# Tuning an antibody Fv against an Oscillospiraceae DUF3848 protein

The starting design was an antibody Fv sitting across the helices and N-terminal segment of a DUF3848 domain-containing protein from Oscillospiraceae. Every structure and binding outcome here came from computation, not from experiment.

Target: MLVKAEVVKKADELNRIAAKLLPLPEGLTQAEQLLYKSLCIVYREFRAGQIDKKQALDEKKELYRAYINGAYALDLWQTYGEYAKVFQKCQYEIHHDGCEVCKRLNDILCGMGRGKANETH

Starting Fv: VH: QITLKESGPTLVKPTQTLTLTCTFSGFSLNTFGTAESWIRQPPGKALEWLASISSDDEKDYNPSLKSRLTVTKDTSKNQVVLTMTNMDPVDTATYYCARVESYTIAYWGQGTLVTVSS VL: DIQMTQSPSSLSTSVGDRVTITCRASQDVFFFLAWYQQKPGKAPKLLIYDEDNLRSGVASRFSGSGSGTDFTFTISSLQPEDVATYFCQQSKLPPWTFGQGTKLEIK

This is the structural model for those sequences.
């Protein structure tokens, strides 16, 4: 909870910047960079009308949960580490439809949330 | 099975220092992503968070009471200790220890009523 | 500090009725909201976490909704054992704060 307060404050900071679709801030950890880029994707989809407000909030909720859990759970740490390595490569490339780096990032992100993202009854 | 049990005095005189101990069983205080908290409830009033200590030994205190509170952890005894100085009759309350998992209070102790009077 | 305001402060209704309790945060707490049930002389019991997630072992008649500053707790069909005081709590920023409570009684 206490470390979570600082993590939540950082997530809110990144969310405010991502809402403006600004360039990636300097000095972020790999996990923070992952959260920021993922939030920007949600905001782009929302502004383009590809998702509605409820969908955007639900996606943001899951990104916050993945980020917070990754900060505190050893079983998530390797998944974040793998994503962060792929994400770091991604920041040096022009992103577009069919980008293999972006496709890889989405695959890893779905794996990070597999206890929830794969839950259908 | 996780259990939490508060122990300590039930009657304290004004100006004295209260020391409460929470004993945990069925779980380690060092589990990543967890914290232990102290919360009190004065009779007929809302719950009030007092202090927390995380698995990595970071401590947080309610700013309104910070000068009076100390929280410590003894991992060898699986105990968390709250010390509150300069007790006053307004501090009469049921004191709960709690276990936080992630960022939510998942388990509460039964509570111990501490009465502060002459 | 984030203030949590519940409404109503008390409520008396019949078995089988739908119960709705609201909670307003003084600033945006996103989904960081929990609901607790507290019976007289007992510790609070967590019912709902993360705004709308039902805790394992809690009856399905309980639900939560909302986001940001306005939150709703619902009992779909009131049962005799649901007589208690219900509290919301924000878990976003310290100091972590609780609503004043809503005392629920049966007519």
């Amino acid at each position: 909870m206490l470390v979570k307060a600082e993590v939540v404050k950082k997530a809110d900071e990144l969310n405010r910047i991502a809402a403006k679709l600004l360039p990636l801030p300097e000095g972020l950890t790999q996990a923070e960079q992952l959260l920021y880029k993922s939030l920007c994707i949600v905001y782009r989809e929302f502004r383009a009308g590809q998702i509605d407000k409820k969908q955007a909030l639900d996606e943001k909720k899951e990104l916050y949960r993945a980020y917070i859990n990754g900060a505190y759970a050893l079983d998530l740490w390797q998944t974040y580490g793998e994503y962060a390595k792929v994400f770091q490569k991604c920041q040096y490339e022009i992103h577009h439809d069919g980008c293999e780096v972006c496709k890889r990032l989405n695959d890893i992100l779905c794996g990070m949330g597999r206890g929830k993202a794969n839950e259908t009854h | 099975q996780i259990t939490l049990k508060e122990s300590g005095p039930t009657l304290v005189k004004p100006t004295q220092t209260l020391t409460l101990t929470c004993t945990f069983s069925g779980f380690s205080l060092n589990t990543f992503g967890t914290a232990e908290s102290w919360i009190r409830q004065p009779p007929g009033k809302a719950l009030e968070w007092l202090a927390s200590i995380s698995s990595d030994d970071e401590k947080d205190y309610n700013p309104s009471l910070k000068s009076r509170l100390t929280v410590t952890k003894d991992t060898s005894k699986n105990q968390v200790v709250l010390t509150m100085t300069n007790m006053d009759p307004v501090d009469t309350a049921t004191y709960y220890c709690a276990r936080v998992e992630s960022y939510t209070i998942a388990y509460w102790g039964q509570g111990t009523l501490v009465t502060v009077s002459s | 500090d984030i203030q949590m305001t519940q409404s109503p402060s008390s409520l008396s209704t019949s078995v089988g009725d739908r119960v709705t309790i609201t909670c307003r945060a003084s600033q945006d707490v996103f989904f960081f909201l929990a609901w607790y049930q507290q019976k007289p002389g007992k510790a609070p019991k967590l019912l709902i976490y993360d705004e709308d997630n039902l805790r394992s072992g809690v009856a399905s008649r309980f639900s939560g909704s909302g986001s940001g500053t306005d939150f709703t707790f619902t009992i779909s069909s009131l049962q005799p054992e649901d007589v208690a005081t219900y509290f919301c709590q924000q878990s976003k920023l310290p100091p972590w704060t609780f609503g004043q409570g809503t005392k629920l009684e049966i007519k």

HC and LC mark the binder's heavy and light chains, each numbered sequentially. LC Phe30, Phe31 and Phe32 gathered around target Tyr64, while LC Asp50, Glu51 and Asp52 formed salt bridges with target Lys61 or Arg65. LC Lys92 paired with target Asp12. HC Phe32 lay against target Tyr72, and HC Ser102 and Ser52 met target Met1 and Leu2, respectively.

Each round mutated the best design so far, the template, and was compared with it.

## 1. HC F32L, E58D and Y103K

Together these mutations were predicted to be neutral and were not kept. In a shifted pose, HC residue 32 traded target Tyr72 for Leu76, HC Lys103 rested on target Val3, and HC Asp58 grazed target Lys4. LC Trp96 lost target Leu2, so gains and losses may have cancelled.

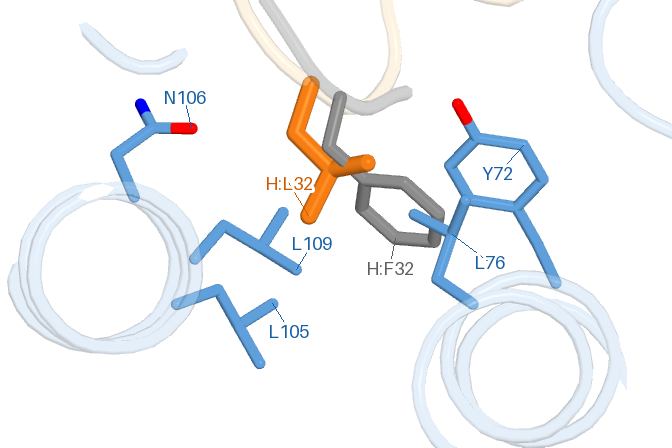
HC F32L near target Tyr72 and Leu76, with the old side chain gray, the new one orange and target residues blue. Only one of the repeated predictions is pictured each time, with dashes for its possible hydrogen bonds; the text follows the consensus of the predictions, so the two can differ.

## 2. HC S52N and S102D, LC F31W

This variant came out far behind in the prediction. It could not be placed reliably, so its contacts are unknown. The serines had met the target's N-terminus, and LC Phe31 had lain against target Lys61, Tyr64 and Arg65. Disturbing either patch could have been responsible.

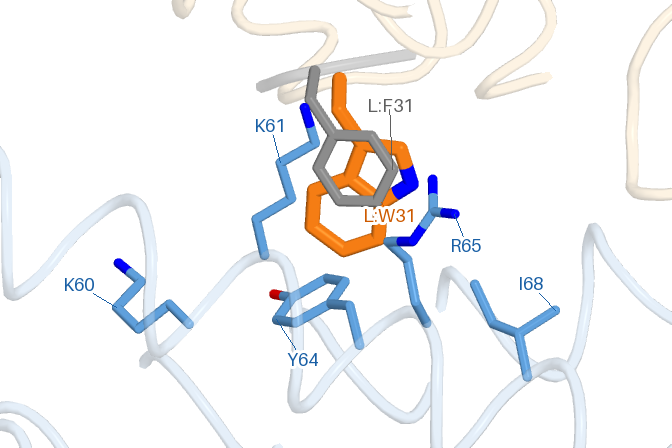
LC F31W laid onto the earlier pose, beside target Lys61, Tyr64 and Arg65.

## 3. HC S102A and T104R, LC K92R

Predicted binding was much weaker, and no trustworthy pose emerged. LC Lys92 had packed against target Val8 while pairing with Asp12, and arginine keeps that charge in a different shape. Its effect cannot be separated from changing HC Ser102 beside target Met1, or the previously unengaged HC Thr104.

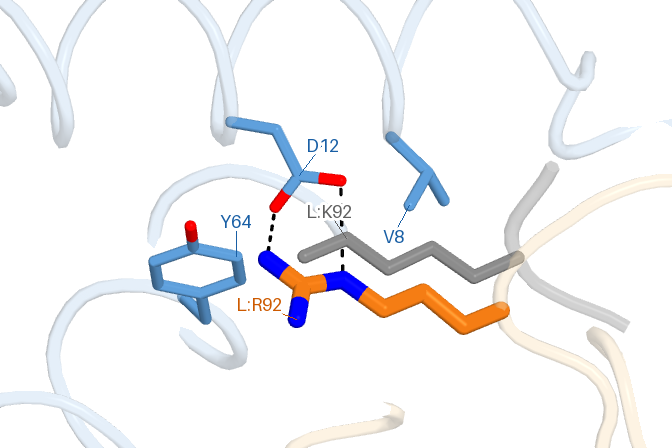
LC K92R with target Val8, Asp12 and Tyr64.

## 4. HC S102W

The mutant was about level by the score, leaving the template unchanged. The backbone hydrogen bond to target Met1 gave way to tryptophan packing against target Asn69. The pose also moved, bringing LC Asp52 near the like-charged target Asp58. Bulk seemed tolerable at this CDR-H3 position, without a net gain.

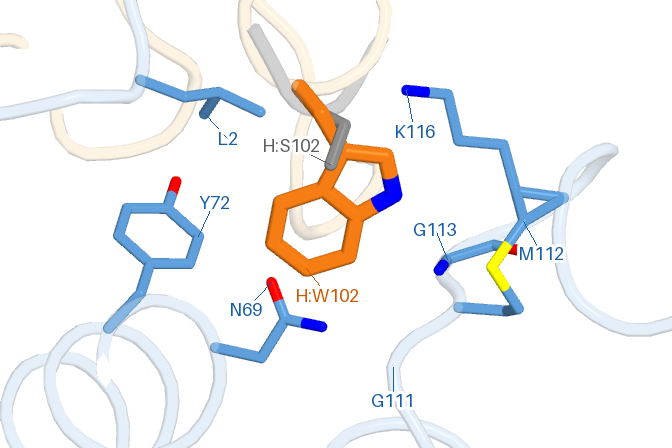
HC S102W with target Leu2, Asn69 and Tyr72.

## 5. HC D60Y

This mutation was predicted to be beneficial and entered the template. The CDR-H2 aspartate had made no lasting contact, whereas tyrosine packed against target Leu2. An aromatic ring probably suits that nonpolar side chain better than a carboxylate does.

As the pose adjusted, HC Tyr103 gained packing against target Met1 and a hydrogen bond to target Asn69. These gains apparently outweighed LC Asp52 approaching target Asp58.

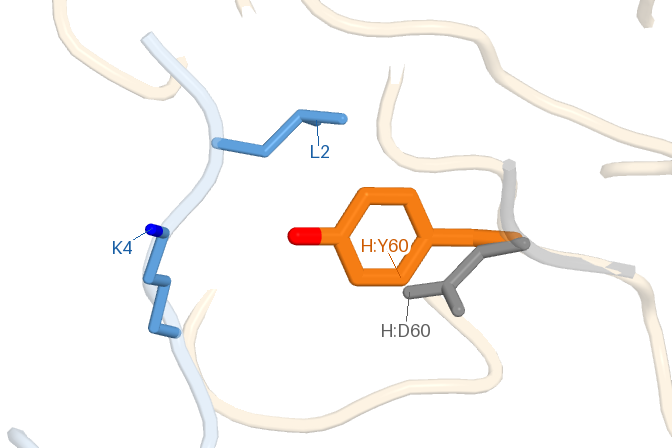
HC D60Y with target Leu2 and Lys4.

## 6. LC F30D

The variant was inferior by the score. The CDR-L1 phenylalanine had covered target Lys60, Lys61 and Tyr64, a surface where lysine methylenes and a ring offer nonpolar contact. In the altered pose, aspartate sat near target Asp12 instead, and LC Phe32 lost target Tyr64. Lost packing and charge repulsion probably both contributed.

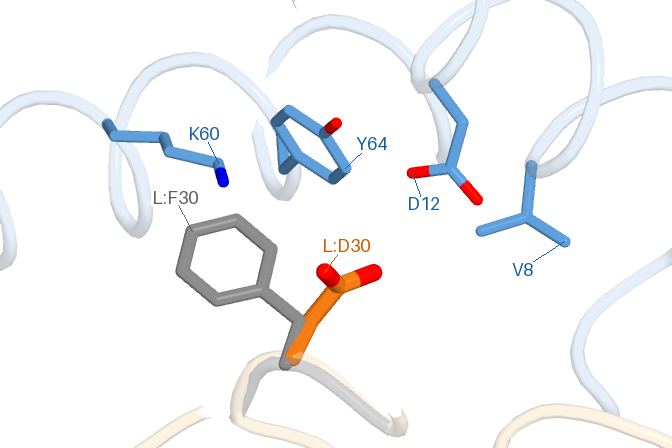
LC F30D with target Asp12, Lys60 and Tyr64.

## 7. HC S102M and Y103P, LC L93N

The combination was predicted to be strongly deleterious. HC Tyr103 had hydrogen-bonded to target Asn69 and the Met1 backbone while packing against target Met1, Val3 and Ile68. Proline, which lacks both the phenol ring and a backbone NH, kept none of this.

LC Asn93 also gave up leucine's contacts with target Ala5 and Lys9. HC Met102 reached target Val3 and Tyr72 in the rearranged complex, but the new contacts evidently did not compensate.

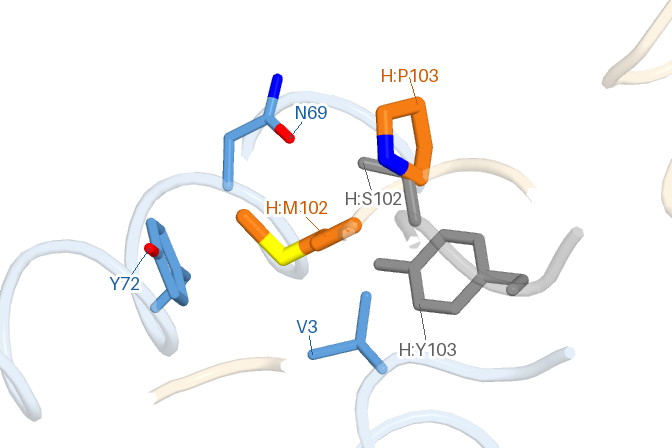
HC Y103P and S102M with target Val3, Asn69 and Tyr72.

## 8. HC D57G and E58D

Predicted binding was essentially unchanged, and the template stayed. HC residue 57 had no stable contact in either form. The shorter HC Asp58 preserved the salt bridge to target Lys4, suggesting that either acid could serve.

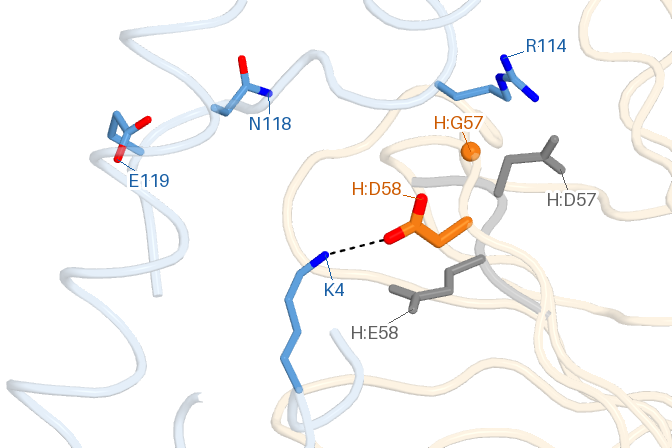
HC D57G and E58D with target Lys4 and Arg114.

## 9. LC F31Y and K92V

This pair was far inferior by the score and gave no dependable pose. Valine cannot reproduce the LC Lys92 salt bridge to target Asp12, while tyrosine added a hydroxyl to a ring that had sat among target Lys61, Tyr64 and Arg65. Either change might have mattered.

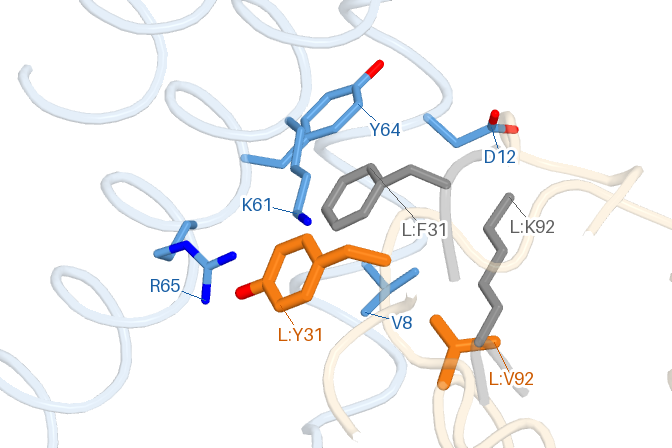
LC F31Y and K92V with target Asp12, Lys61, Tyr64 and Arg65.

## 10. HC N30D

The change was predicted to be neutral and was not retained. Although the pose moved, neither side chain at this CDR-H1 position steadily engaged the target, which may be why the added charge mattered little.

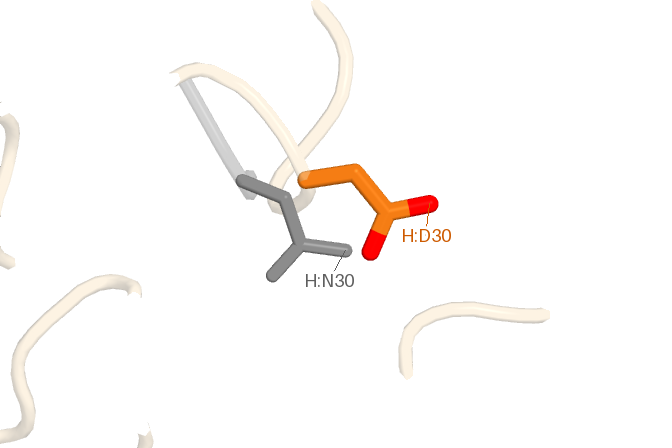
HC N30D, with no target residue close enough to draw.

## 11. HC D57G

Alone, this mutation roughly tied with the template in the prediction and was set aside. The position again lacked a steady partner. Neighbouring HC Asp56 lost its salt bridge to target Lys4, suggesting that this pairing was dispensable.

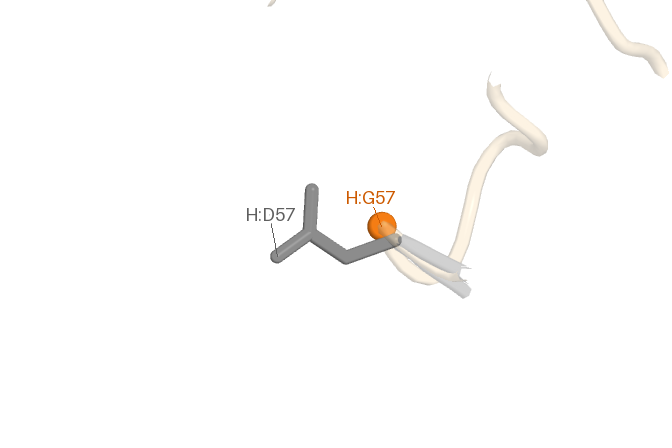
HC D57G, with no target residue within drawing range.

## 12. HC G33L and Y60D, LC N53I

Predicted binding became much weaker. Reverting HC Tyr60 removed its packing against target Leu2, and HC Leu33 met target Tyr72 in place of glycine's backbone bond to target Met1. LC residue 53 remained marginal.

With the pose displaced, HC Ala35, HC Tyr103 and LC Phe32 lost packing against target Leu2, Met1 and Val3, respectively. A loosened hold on the N-terminus is the likely explanation, consistent with round 5.

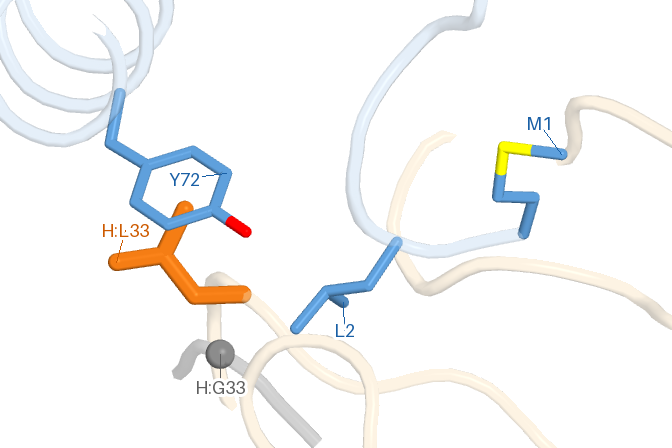
HC G33L with target Met1, Leu2 and Tyr72.

## 13. HC S54D and D56N

The pair came out ahead in the prediction and became the template. HC Asp54 packed against target Tyr72, where serine had made no stable contact. HC Asn56 gave up the salt bridge to target Lys4 and brushed target Tyr72, Asp75 and Leu76. A neutral amide plausibly sits more comfortably than an acid near target Asp75.

The pose shifted too: HC Phe32 gained target Ala73, and LC Asp50 lost a backbone hydrogen bond with target Lys61. Neither mutation was tested alone.

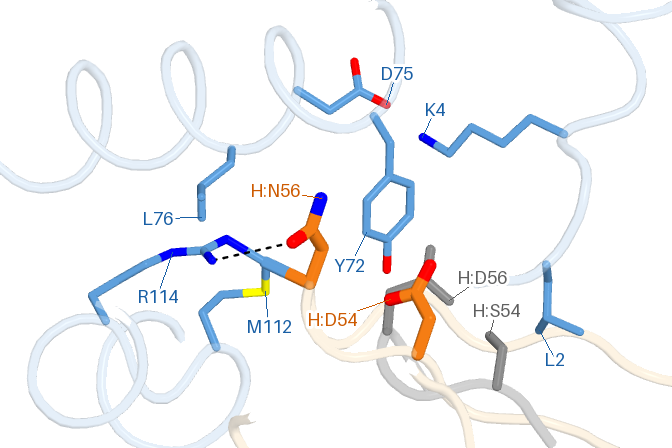
HC S54D and D56N with target Lys4, Tyr72, Asp75 and Leu76.

## 14. HC Y103V, LC P94F

These mutations fell far behind in the prediction, leaving the pose uncertain. Valine lacks the reach and hydroxyl that HC Tyr103 had offered target Met1, Val3, Ile68 and Asn69. LC Pro94 had only skimmed target Ala5, but replacing it may also have reshaped CDR-L3.

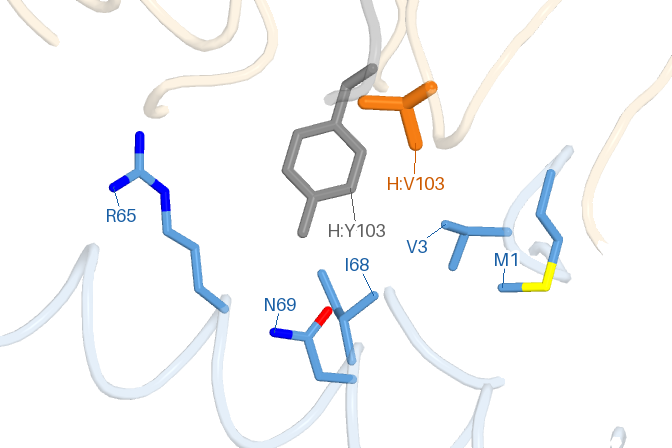
HC Y103V with target Met1, Val3, Ile68 and Asn69.

## 15. HC G33L, D54S and D57N

This set was predicted to be deleterious. HC Leu33 kept the backbone bond to target Met1 this time and added contacts with target Met1 and Tyr72. However, HC Ser54 lost target Tyr72, and HC Phe32 lost both Tyr72 and Ala73 of the target. HC Asn57 stayed unengaged. Leucine's gains apparently failed to offset those losses.

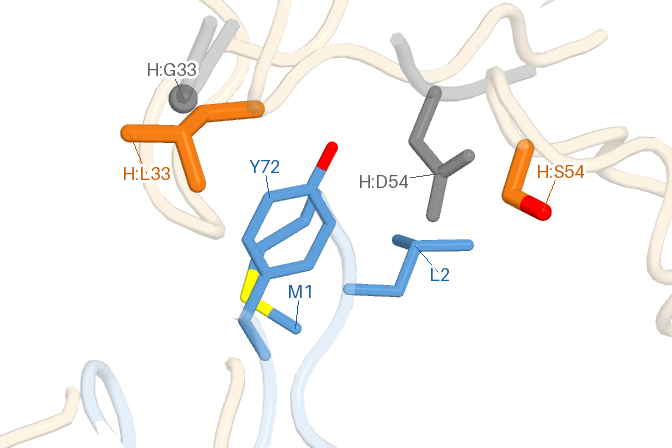
HC G33L and D54S with target Met1, Leu2 and Tyr72.

## 16. HC T34S and D57N, LC R55K

The variant was superior by the score and was kept. HC residue 34 went from grazing target Met1 and Tyr72 to grazing only Tyr72, and the other positions had no steady contact before or after. The contacts do not explain this gain.

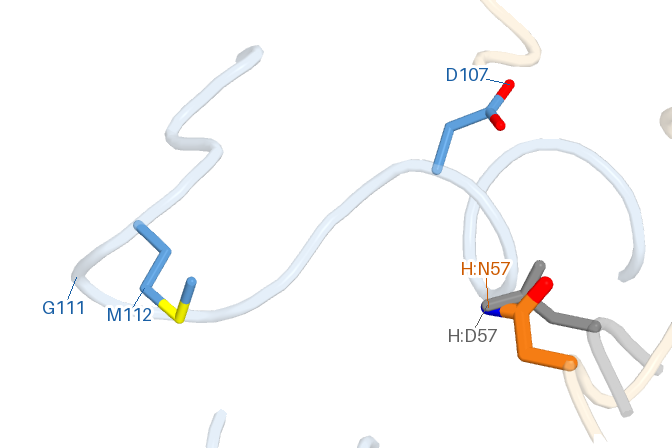
HC D57N with target Asp107, Gly111 and Met112.

## The final design and what the target favors

The round 16 design was the best overall, with predicted binding far stronger than at the start and a confidently modelled interface. It carried HC T34S, S54D, D56N, D57N and D60Y, plus LC R55K.

Final Fv: VH: QITLKESGPTLVKPTQTLTLTCTFSGFSLNTFGSAESWIRQPPGKALEWLASIDSNNEKYYNPSLKSRLTVTKDTSKNQVVLTMTNMDPVDTATYYCARVESYTIAYWGQGTLVTVSS VL: DIQMTQSPSSLSTSVGDRVTITCRASQDVFFFLAWYQQKPGKAPKLLIYDEDNLKSGVASRFSGSGSGTDFTFTISSLQPEDVATYFCQQSKLPPWTFGQGTKLEIK

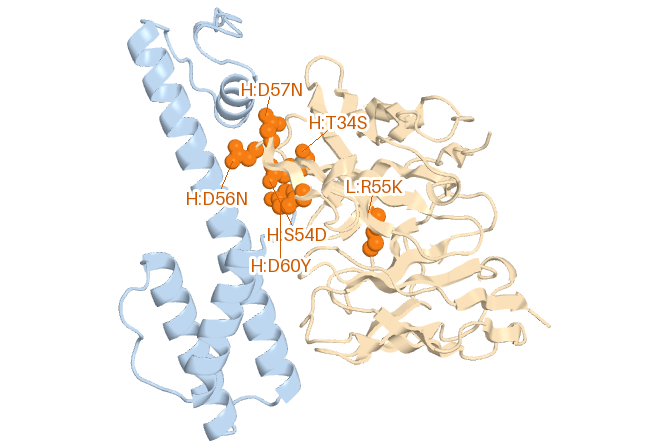
The final complex, with the target pale blue, the binder pale orange and side chains that differ from the start as orange spheres.

The predictions favor enclosing the target's N-terminus. An aromatic at HC 60 against target Leu2 has the cleanest support, being the only gain traced to a single mutation. HC Ala35, HC Val100 and LC Trp96 completed that packing. HC Gly33 bonded to the target Met1 backbone, and HC Tyr103 linked the N-terminus to target Ile68 and Asn69.

Around target Tyr64, they favor phenylalanines at LC 30–32, flanked by complementary charges: acids at LC 50–52 for target Lys54, Lys61 and Arg65, and lysine at LC 92 for target Asp12.

Near target Tyr72, the favored arrangement combined packing by HC Phe32 and Asp54 with a neutral HC Asn56, which ended up hydrogen-bonded to target Asp75 and Thr79. Either acid at HC 58 suited target Lys4.

The predictions argue against aspartate at LC 30 or HC 60. Replacing HC Gly33, LC Phe31 or LC Lys92, or putting proline or valine at HC 103, also looks risky, although those changes were only tried alongside others.